A minibinder against a glutaredoxin domain-containing protein

The surface covered by this binder was a short helix and the loop that follows it, on a glutaredoxin domain-containing protein from Candidatus Methanollivieraceae. The 67-residue minibinder met it mainly with its second and third helices. Nothing was measured in the lab, and all structures and outcomes came from computational prediction.

Target sequence: MHKNRRFLAYGNQRFPTIKIFTLPVCPKCHLLMDKMEELGIKFEELTMTDPEPQTELLMNDIYTNVTPVLFLNGRYYTHRDLFDGEYVRENIIKLLEGREVK

Starting binder: MSRRIIEEIEAEVRRVAEALRGRSERERRRAARRILRRILERNPDLSPEEARAIKRYLFRRLAEELA

This is the structural model for those sequences.
């Protein structure tokens, strides 16, 4: 039947949009976004200064003031999930590599 | 949790109670989530702890009213 058009080029699997929740002053948001851009990953940036992104996280039981938060493959990853010190964790990089456009 | 937010929650519970009384658990949950979304969007300066408390209060009160 109909597929989401964002998924047509990548086989029969459905891939939800990758989202990153940020704040205007967020050095680690830039680290994550830079890594995703390096990998050729498309994503939607949502700022926590807007009520709708804040509400989305709360509705999904993500109770944090710390950014970034990444929505990837149906799951929210918080700052602690994403980083080891100043580096994006290897498991996150591997998940993102599975979403590259080739 | 402020008195104003408690009153807002109670008003929403009163508004929907009769319509939800005959609905399935899935329909009730969806309605509760729509109410929660509106409250959170109208109150964007809440701490995470306050937002968690609001969710717990709303869902409990609605369940009590529909019991």
């Amino acid at each position: 039947m109909h597929k989401n058009r964002r998924f047509l080029a990548y086989g029969n699997q459905r891939f939800p949009t990758i989202k990153i929740f940020t704040l205007p002053v967020c050095p680690k948001c830039h680290l994550l976004m830079d890594k995703m851009e390096e990998l050729g990953i498309k994503f939607e940036e949502l700022t926590m200064t807007d009520p709708e992104p804040q509400t989305e996280l709360l509705m999904n039981d993500i109770y944090t003031n710390v950014t970034p938060v990444l929505f990837l493959n149906g799951r929210y990853y918080t700052h602690r999930d994403l980083f080891d010190g100043e580096y994006v964790r290897e498991n996150i990089i591997k998940l993102l590599e599975g979403r590259e456009v080739k | 949790m402020s008195r104003r937010i408690i009153e807002e929650i109670e008003a929403e519970v009163r508004r929907v109670a009769e319509a939800l009384r005959g609905r399935s658990e899935r329909e009730r949950r969806r309605a509760a989530r729509r109410i929660l979304r509106r409250i959170l969007e109208r109150n964007p300066d809440l701490s995470p702890e306050e937002a968690r408390a609001i969710k717990r209060y709303l869902f409990r009160r609605l369940a009590e009213e529909l019991a």

The target helix presented Pro51, Glu52, Gln54, Thr55, Glu56, Leu58, Met59 and Asn60, and the loop added Asp61, Tyr63, Thr64 and Asn65. Every substitution was made in the binder, and each round was compared with the working design, the best one up to that point.

Round 1 changed arginine 33 to lysine, leucine 36 to alanine and glutamate 41 to lysine, all in the second helix. Arg33 and Leu36 had rested on target Met59, with Arg33 also hydrogen bonding to its backbone, while Glu41 touched target Thr55 near the like-charged Glu52. The variant was predicted to bind worse. It had no reliable pose, and no single substitution could be blamed.

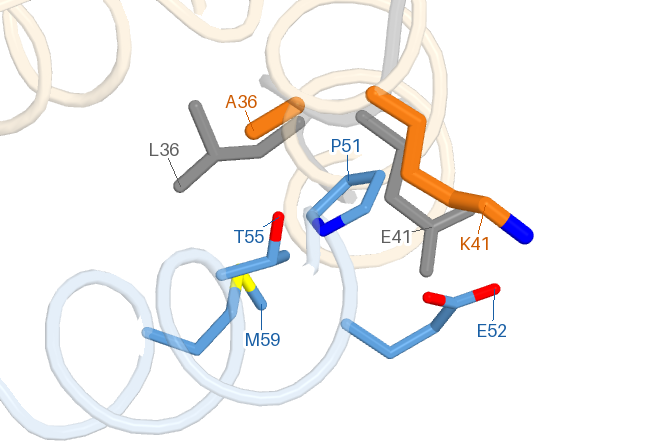
Glutamate 41 to lysine and leucine 36 to alanine on the earlier pose, with old side chains gray, new ones orange and target Pro51, Glu52, Thr55 and Met59 blue. In every panel, a dashed line is a polar contact in that particular model; the text goes by what most predictions agree on, which may be fewer bonds.

Round 2 combined arginine 33 to aspartate with alanine 51 to valine and arginine 52 to methionine. The latter positions, in the third helix, had touched target Leu58 and Tyr63 respectively. Computed binding went down, and the placement became uncertain. An aspartate cannot donate arginine's hydrogen bond and may also suit this acidic surface poorly.

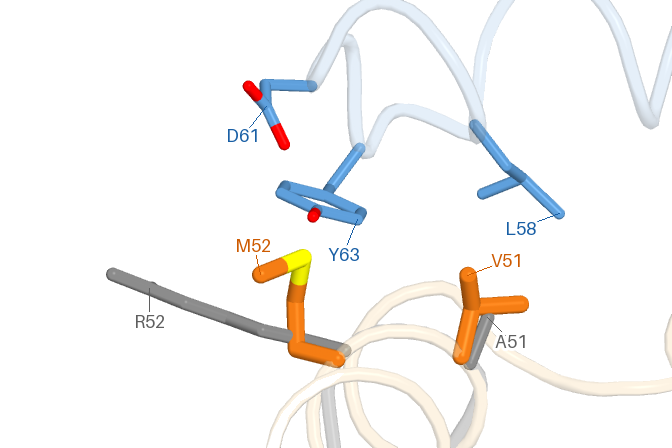
Arginine 52 to methionine and alanine 51 to valine on the earlier pose, with target Leu58, Asp61 and Tyr63.

Round 3 changed only arginine 33 to methionine, at the contact with target Met59. The modelled interaction got weaker, with no dependable pose. Methionine is long and flexible but has no side-chain donor, so the starting arrangement may have relied on the hydrogen bond.

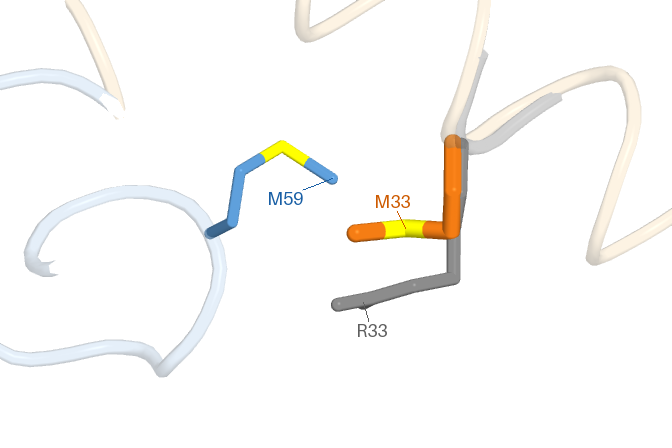
Arginine 33 to methionine on the earlier pose, beside target Met59.

Round 4 brought leucine 40 to methionine, proline 48 to aspartate and arginine 52 to tryptophan. Leu40, in the second helix, had lain against target Thr55, Leu58 and Met59, while Pro48, in the third, touched Tyr63 and Asn65, and Arg52 shared Tyr63. Predicted affinity fell. Without a trustworthy pose, the three effects could not be separated.

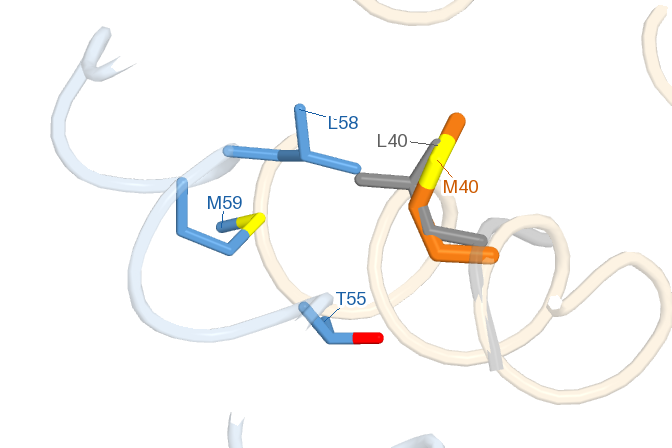
Leucine 40 to methionine on the earlier pose, among target Thr55, Leu58 and Met59.

In round 5, arginine 33 to methionine and arginine 52 to methionine joined leucine 40 to threonine, altering contacts with target Thr55, Leu58, Met59 and Tyr63. The set was predicted to destabilize the complex and gave no clear pose. Met33 had already been unfavorable alone, so little could be learned about the others.

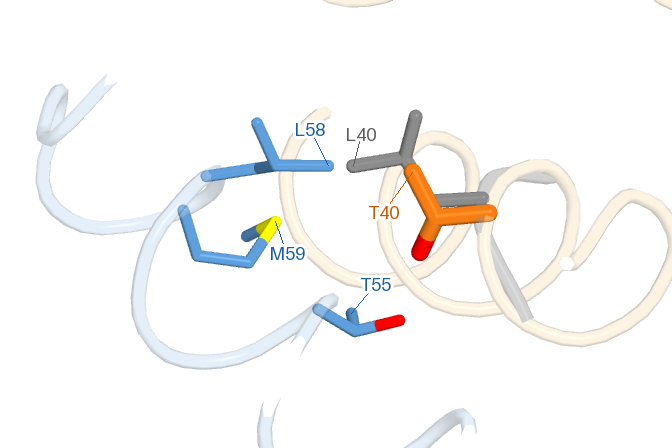
Leucine 40 to threonine on the earlier pose, with target Thr55, Leu58 and Met59.

Round 6 paired glutamate 41 to valine, beside target Thr55 and Glu52, with lysine 55 to phenylalanine. Lys55, in the third helix, had formed a salt bridge with target Asp61. Computed binding dropped, and the binder could not be placed with confidence. Losing the charge pair plausibly outweighed any relief from repulsion at Glu52.

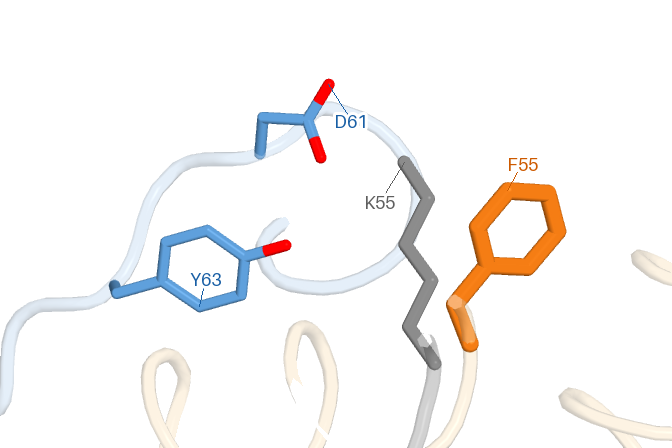
Lysine 55 to phenylalanine on the earlier pose, near target Asp61 and Tyr63.

Round 7 tried leucine 40 to glutamine by itself, against target Thr55, Leu58 and Met59. This variant was predicted to bind worse and had no settled pose. A polar amide was probably a poor substitute for leucine on this largely nonpolar patch.

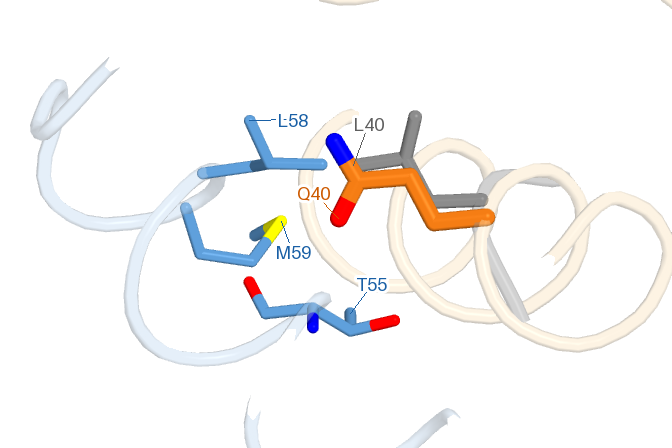
Leucine 40 to glutamine on the earlier pose, facing target Thr55, Leu58 and Met59.

Round 8 changed arginine 52 to tyrosine and lysine 55 to leucine, the residues that met target Tyr63 and Asp61. The modelled interaction weakened, leaving the pose in doubt. Two positive charges had gone from beside the target loop, and either loss could have contributed.

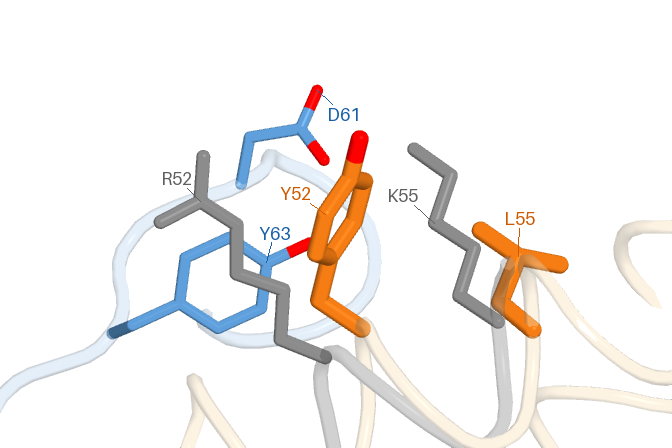
Lysine 55 to leucine and arginine 52 to tyrosine on the earlier pose, with target Asp61 and Tyr63.

Round 9 put arginine 33 to lysine, at target Met59, together with arginine 52 to serine, at target Tyr63. Predicted affinity fell, and no reliable pose emerged. Lysine keeps the charge but changes the hydrogen-bonding geometry, while serine may have been too short to cover the tyrosine ring.

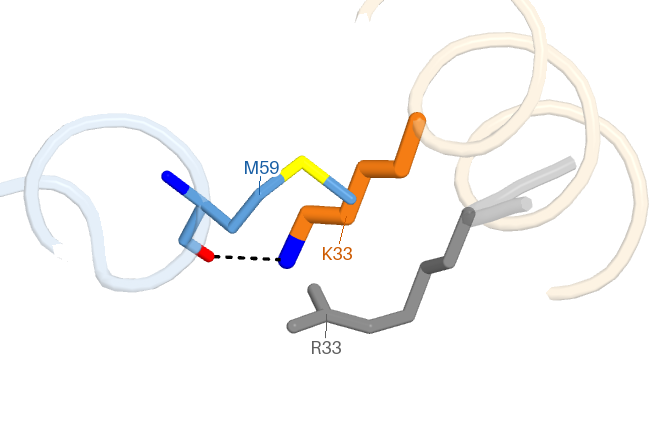
Arginine 33 to lysine, beside target Met59.

Round 10 changed alanine 51 to leucine, where the methyl group had touched target Leu58. The substitution was predicted to destabilize the complex. No credible pose was found, perhaps because the gap had too little room for a bulky side chain.

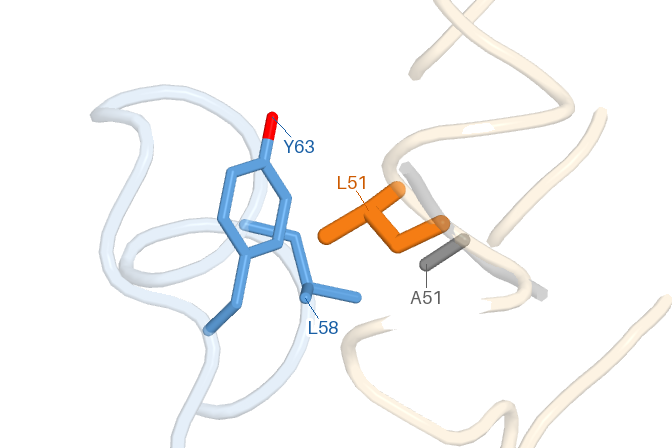
Alanine 51 to leucine on the earlier pose, near target Leu58 and Tyr63.

Round 11 combined arginine 33 to alanine and glutamate 41 to alanine, at the contacts with target Met59 and Thr55. Computed binding stayed about level, and the starting design remained the working design. The binder took a different pose, with Ala33 on target Thr55 and Ala41 making no lasting contact. The Arg33 hydrogen bond thus seemed dispensable once the binder sat another way.

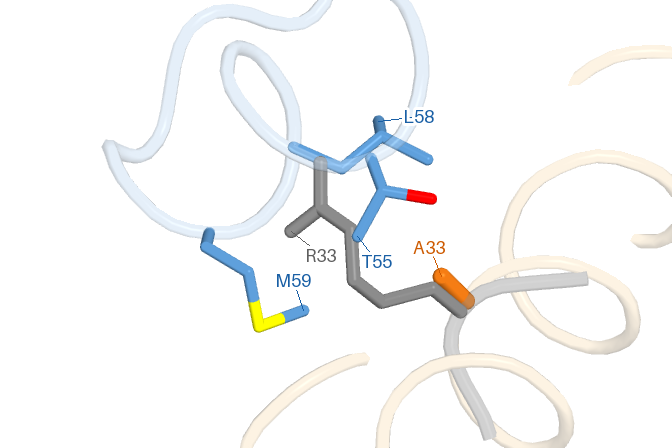
Arginine 33 to alanine, with the old binder overlaid on the new pose, near target Thr55, Leu58 and Met59.

Round 12 made three substitutions: arginine 37 to histidine, glutamate 41 to alanine and arginine 56 to asparagine. Arg37, in the second helix, had leaned on target Met59, Glu41 had touched Thr55 near Glu52, and Arg56, in the third helix, had no consistent contact. The modelled interaction got much stronger, and this became the working design.

The pose shifted. His37 now lay against target Pro51, Glu52 and Thr55, Ala41 met Pro51, and Asn56 grazed Tyr63. Binder Arg29 packed against target Met59 and took over the backbone hydrogen bond from Arg33, which gained contact with Glu56, while binder Pro48 left Tyr63. Smaller side chains and less repulsion may have let the helices seat better, though no substitution was isolated, and Ala41 had brought no gain in round 11's pairing.

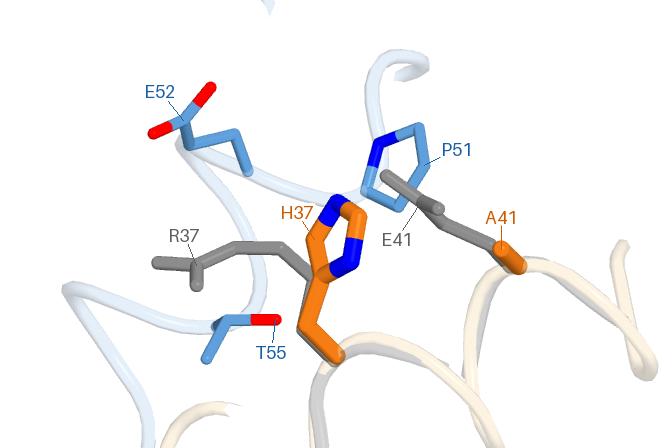
Arginine 37 to histidine and glutamate 41 to alanine, with the old binder overlaid on the new pose, by target Pro51, Glu52 and Thr55.

Round 13 changed alanine 31 to glycine, a second-helix position with no regular target contact, and arginine 52 to lysine, at target Tyr63. Predicted affinity rose, and both were carried forward. Lys52 still lay on Tyr63 and Gly31 stayed out of the interface, so the contacts did not explain the gain.

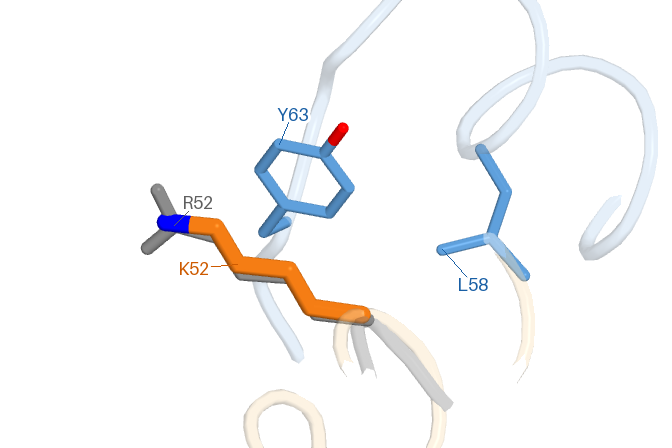
Arginine 52 to lysine, with target Leu58 and Tyr63.

Round 14 tried arginine 29 to alanine, arginine 33 to lysine and lysine 52 to arginine. Arg29 had held target Met59 by packing and a hydrogen bond, Arg33 touched Glu56 and Met59, and Lys52 touched Tyr63. The variant was predicted to bind far worse and lacked a reliable pose. Removing Arg29 was a likely contributor, though it was not tested alone.

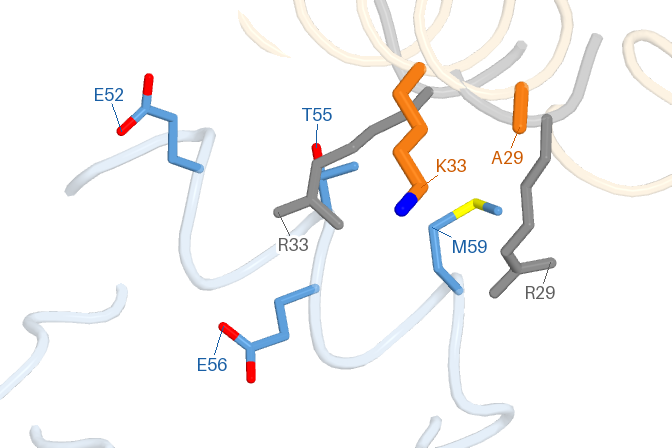
Arginine 33 to lysine and arginine 29 to alanine, with target Glu52, Thr55, Glu56 and Met59.

Round 15 paired leucine 36 to arginine with lysine 55 to leucine. Leu36 now covered target Thr55, Leu58 and Met59. Lys55 packed against target Leu58 and Tyr63, hydrogen bonded to the backbone of the first and to the second, and paired with Asp61. Computed binding went down sharply, and the pose became unreliable. Both a charge on the nonpolar patch and the loss of lysine's polar network could have been costly.

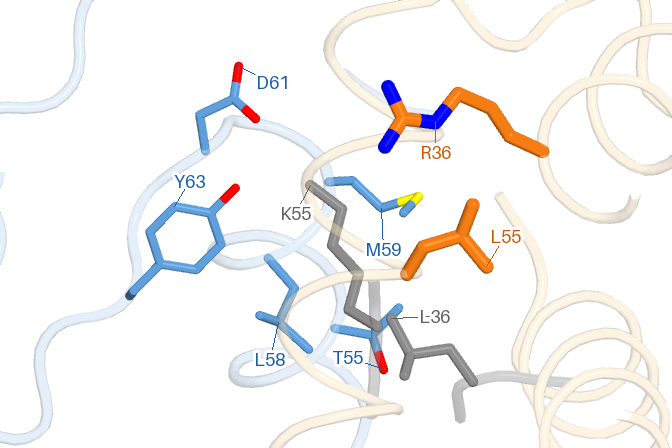
Lysine 55 to leucine and leucine 36 to arginine, with target Thr55, Leu58, Met59, Asp61 and Tyr63.

Round 16 changed just lysine 52 to methionine, against target Tyr63. Predicted affinity fell steeply. Met52 still touched the tyrosine, although binder Pro48 lost its contact with target Thr64. Those small differences hardly explained the drop, but the positive charge shared by lysine and arginine may have mattered near the aromatic ring and the acidic loop.

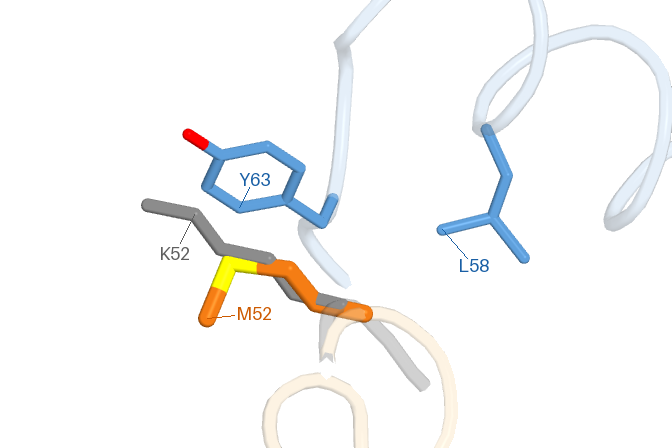
Lysine 52 to methionine, with target Leu58 and Tyr63.

Round 17 changed proline 48 to leucine, where the ring had been touching target Thr64 and Asn65. The substitution was predicted to stabilize the complex and entered the working design. Leu48 kept those contacts and also reached target Tyr63, suggesting that a longer nonpolar side chain covered the loop more fully.

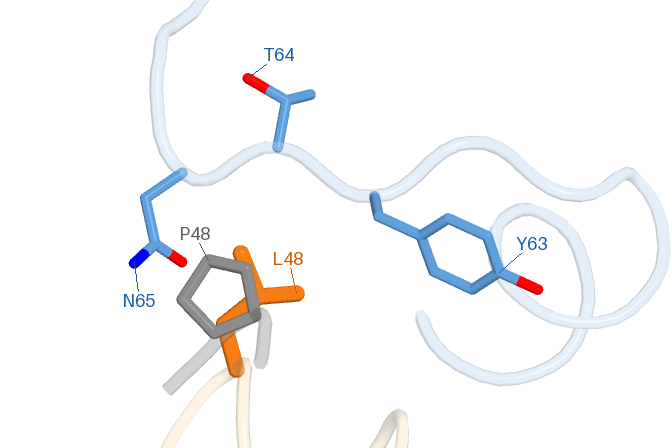
Proline 48 to leucine, against target Tyr63, Thr64 and Asn65.

Round 18 tested leucine 36 to glutamate, over target Thr55, Leu58 and Met59. The modelled interaction became much weaker, with no trustworthy pose. Burying a carboxylate there was probably costly, and the earlier alanine and arginine variants were also consistent with a need for nonpolar bulk.

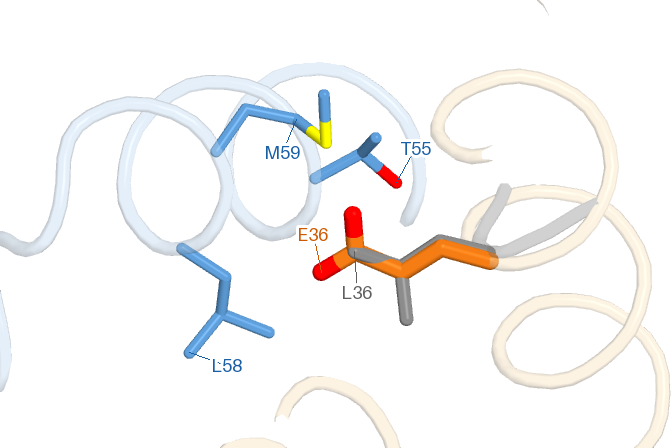
Leucine 36 to glutamate on the earlier pose, with target Thr55, Leu58 and Met59.

Round 19 changed alanine 51 to serine, at a position only brushing target Gln54 and Leu58. Predicted affinity was essentially unchanged, and alanine stayed. Ser51 packed against Leu58. Together with the leucine result, obtained before the pose shifted, this suggested that size mattered more than polarity here.

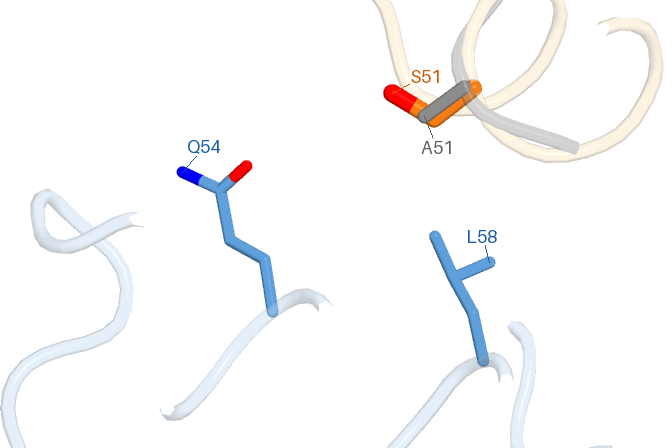
Alanine 51 to serine, near target Gln54 and Leu58.

The best design overall came from round 17 and carried Gly31, His37, Ala41, Leu48, Lys52 and Asn56. It was predicted to bind far better than the starting design, with a confidently modelled interface.

Final binder: MSRRIIEEIEAEVRRVAEALRGRSERERRRGARRILHRILARNPDLSLEEAKAIKNYLFRRLAEELA

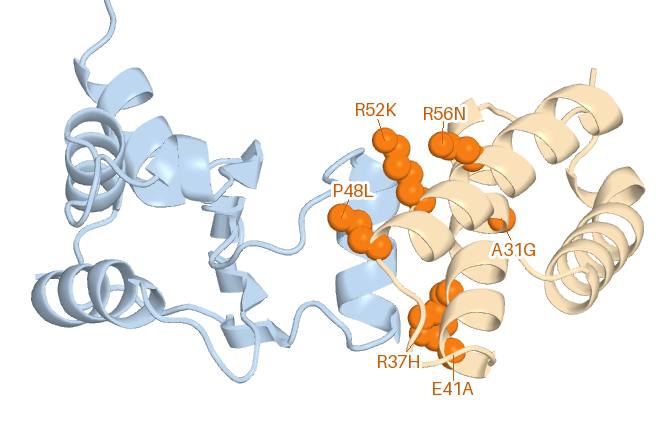
The whole final complex, with the target pale blue, the binder pale orange and side chains that differ from the start as orange spheres.

On the target helix, the predictions favored nonpolar cover for Thr55, Leu58 and Met59. Binder Leu36 spanned that patch, with Leu40 alongside on Gln54 and Thr55 and the untested binder Phe59 on target Met59. Around it, binder Arg29 hydrogen bonded to the Met59 backbone, and Arg33 touched Glu56 and Met59 while forming a salt bridge with Glu52. Near target Pro51, the favored design used histidine at binder position 37 and alanine at 41, although their separate contributions remained unknown.

On the target loop, the predictions favored leucine at binder position 48 across Tyr63, Thr64 and Asn65, a positive side chain at 52 against Tyr63, and lysine at 55 to link Asp61, Tyr63 and the Leu58 backbone. Binder position 51 appeared to need a small residue. Single substitutions argued against an acid at 36, a polar amide at 40, bulk at 51 and methionine at 52, as well as methionine at 33 in the starting pose. Removing Arg29 or Lys55 also looked unfavorable, though only in combination with other substitutions.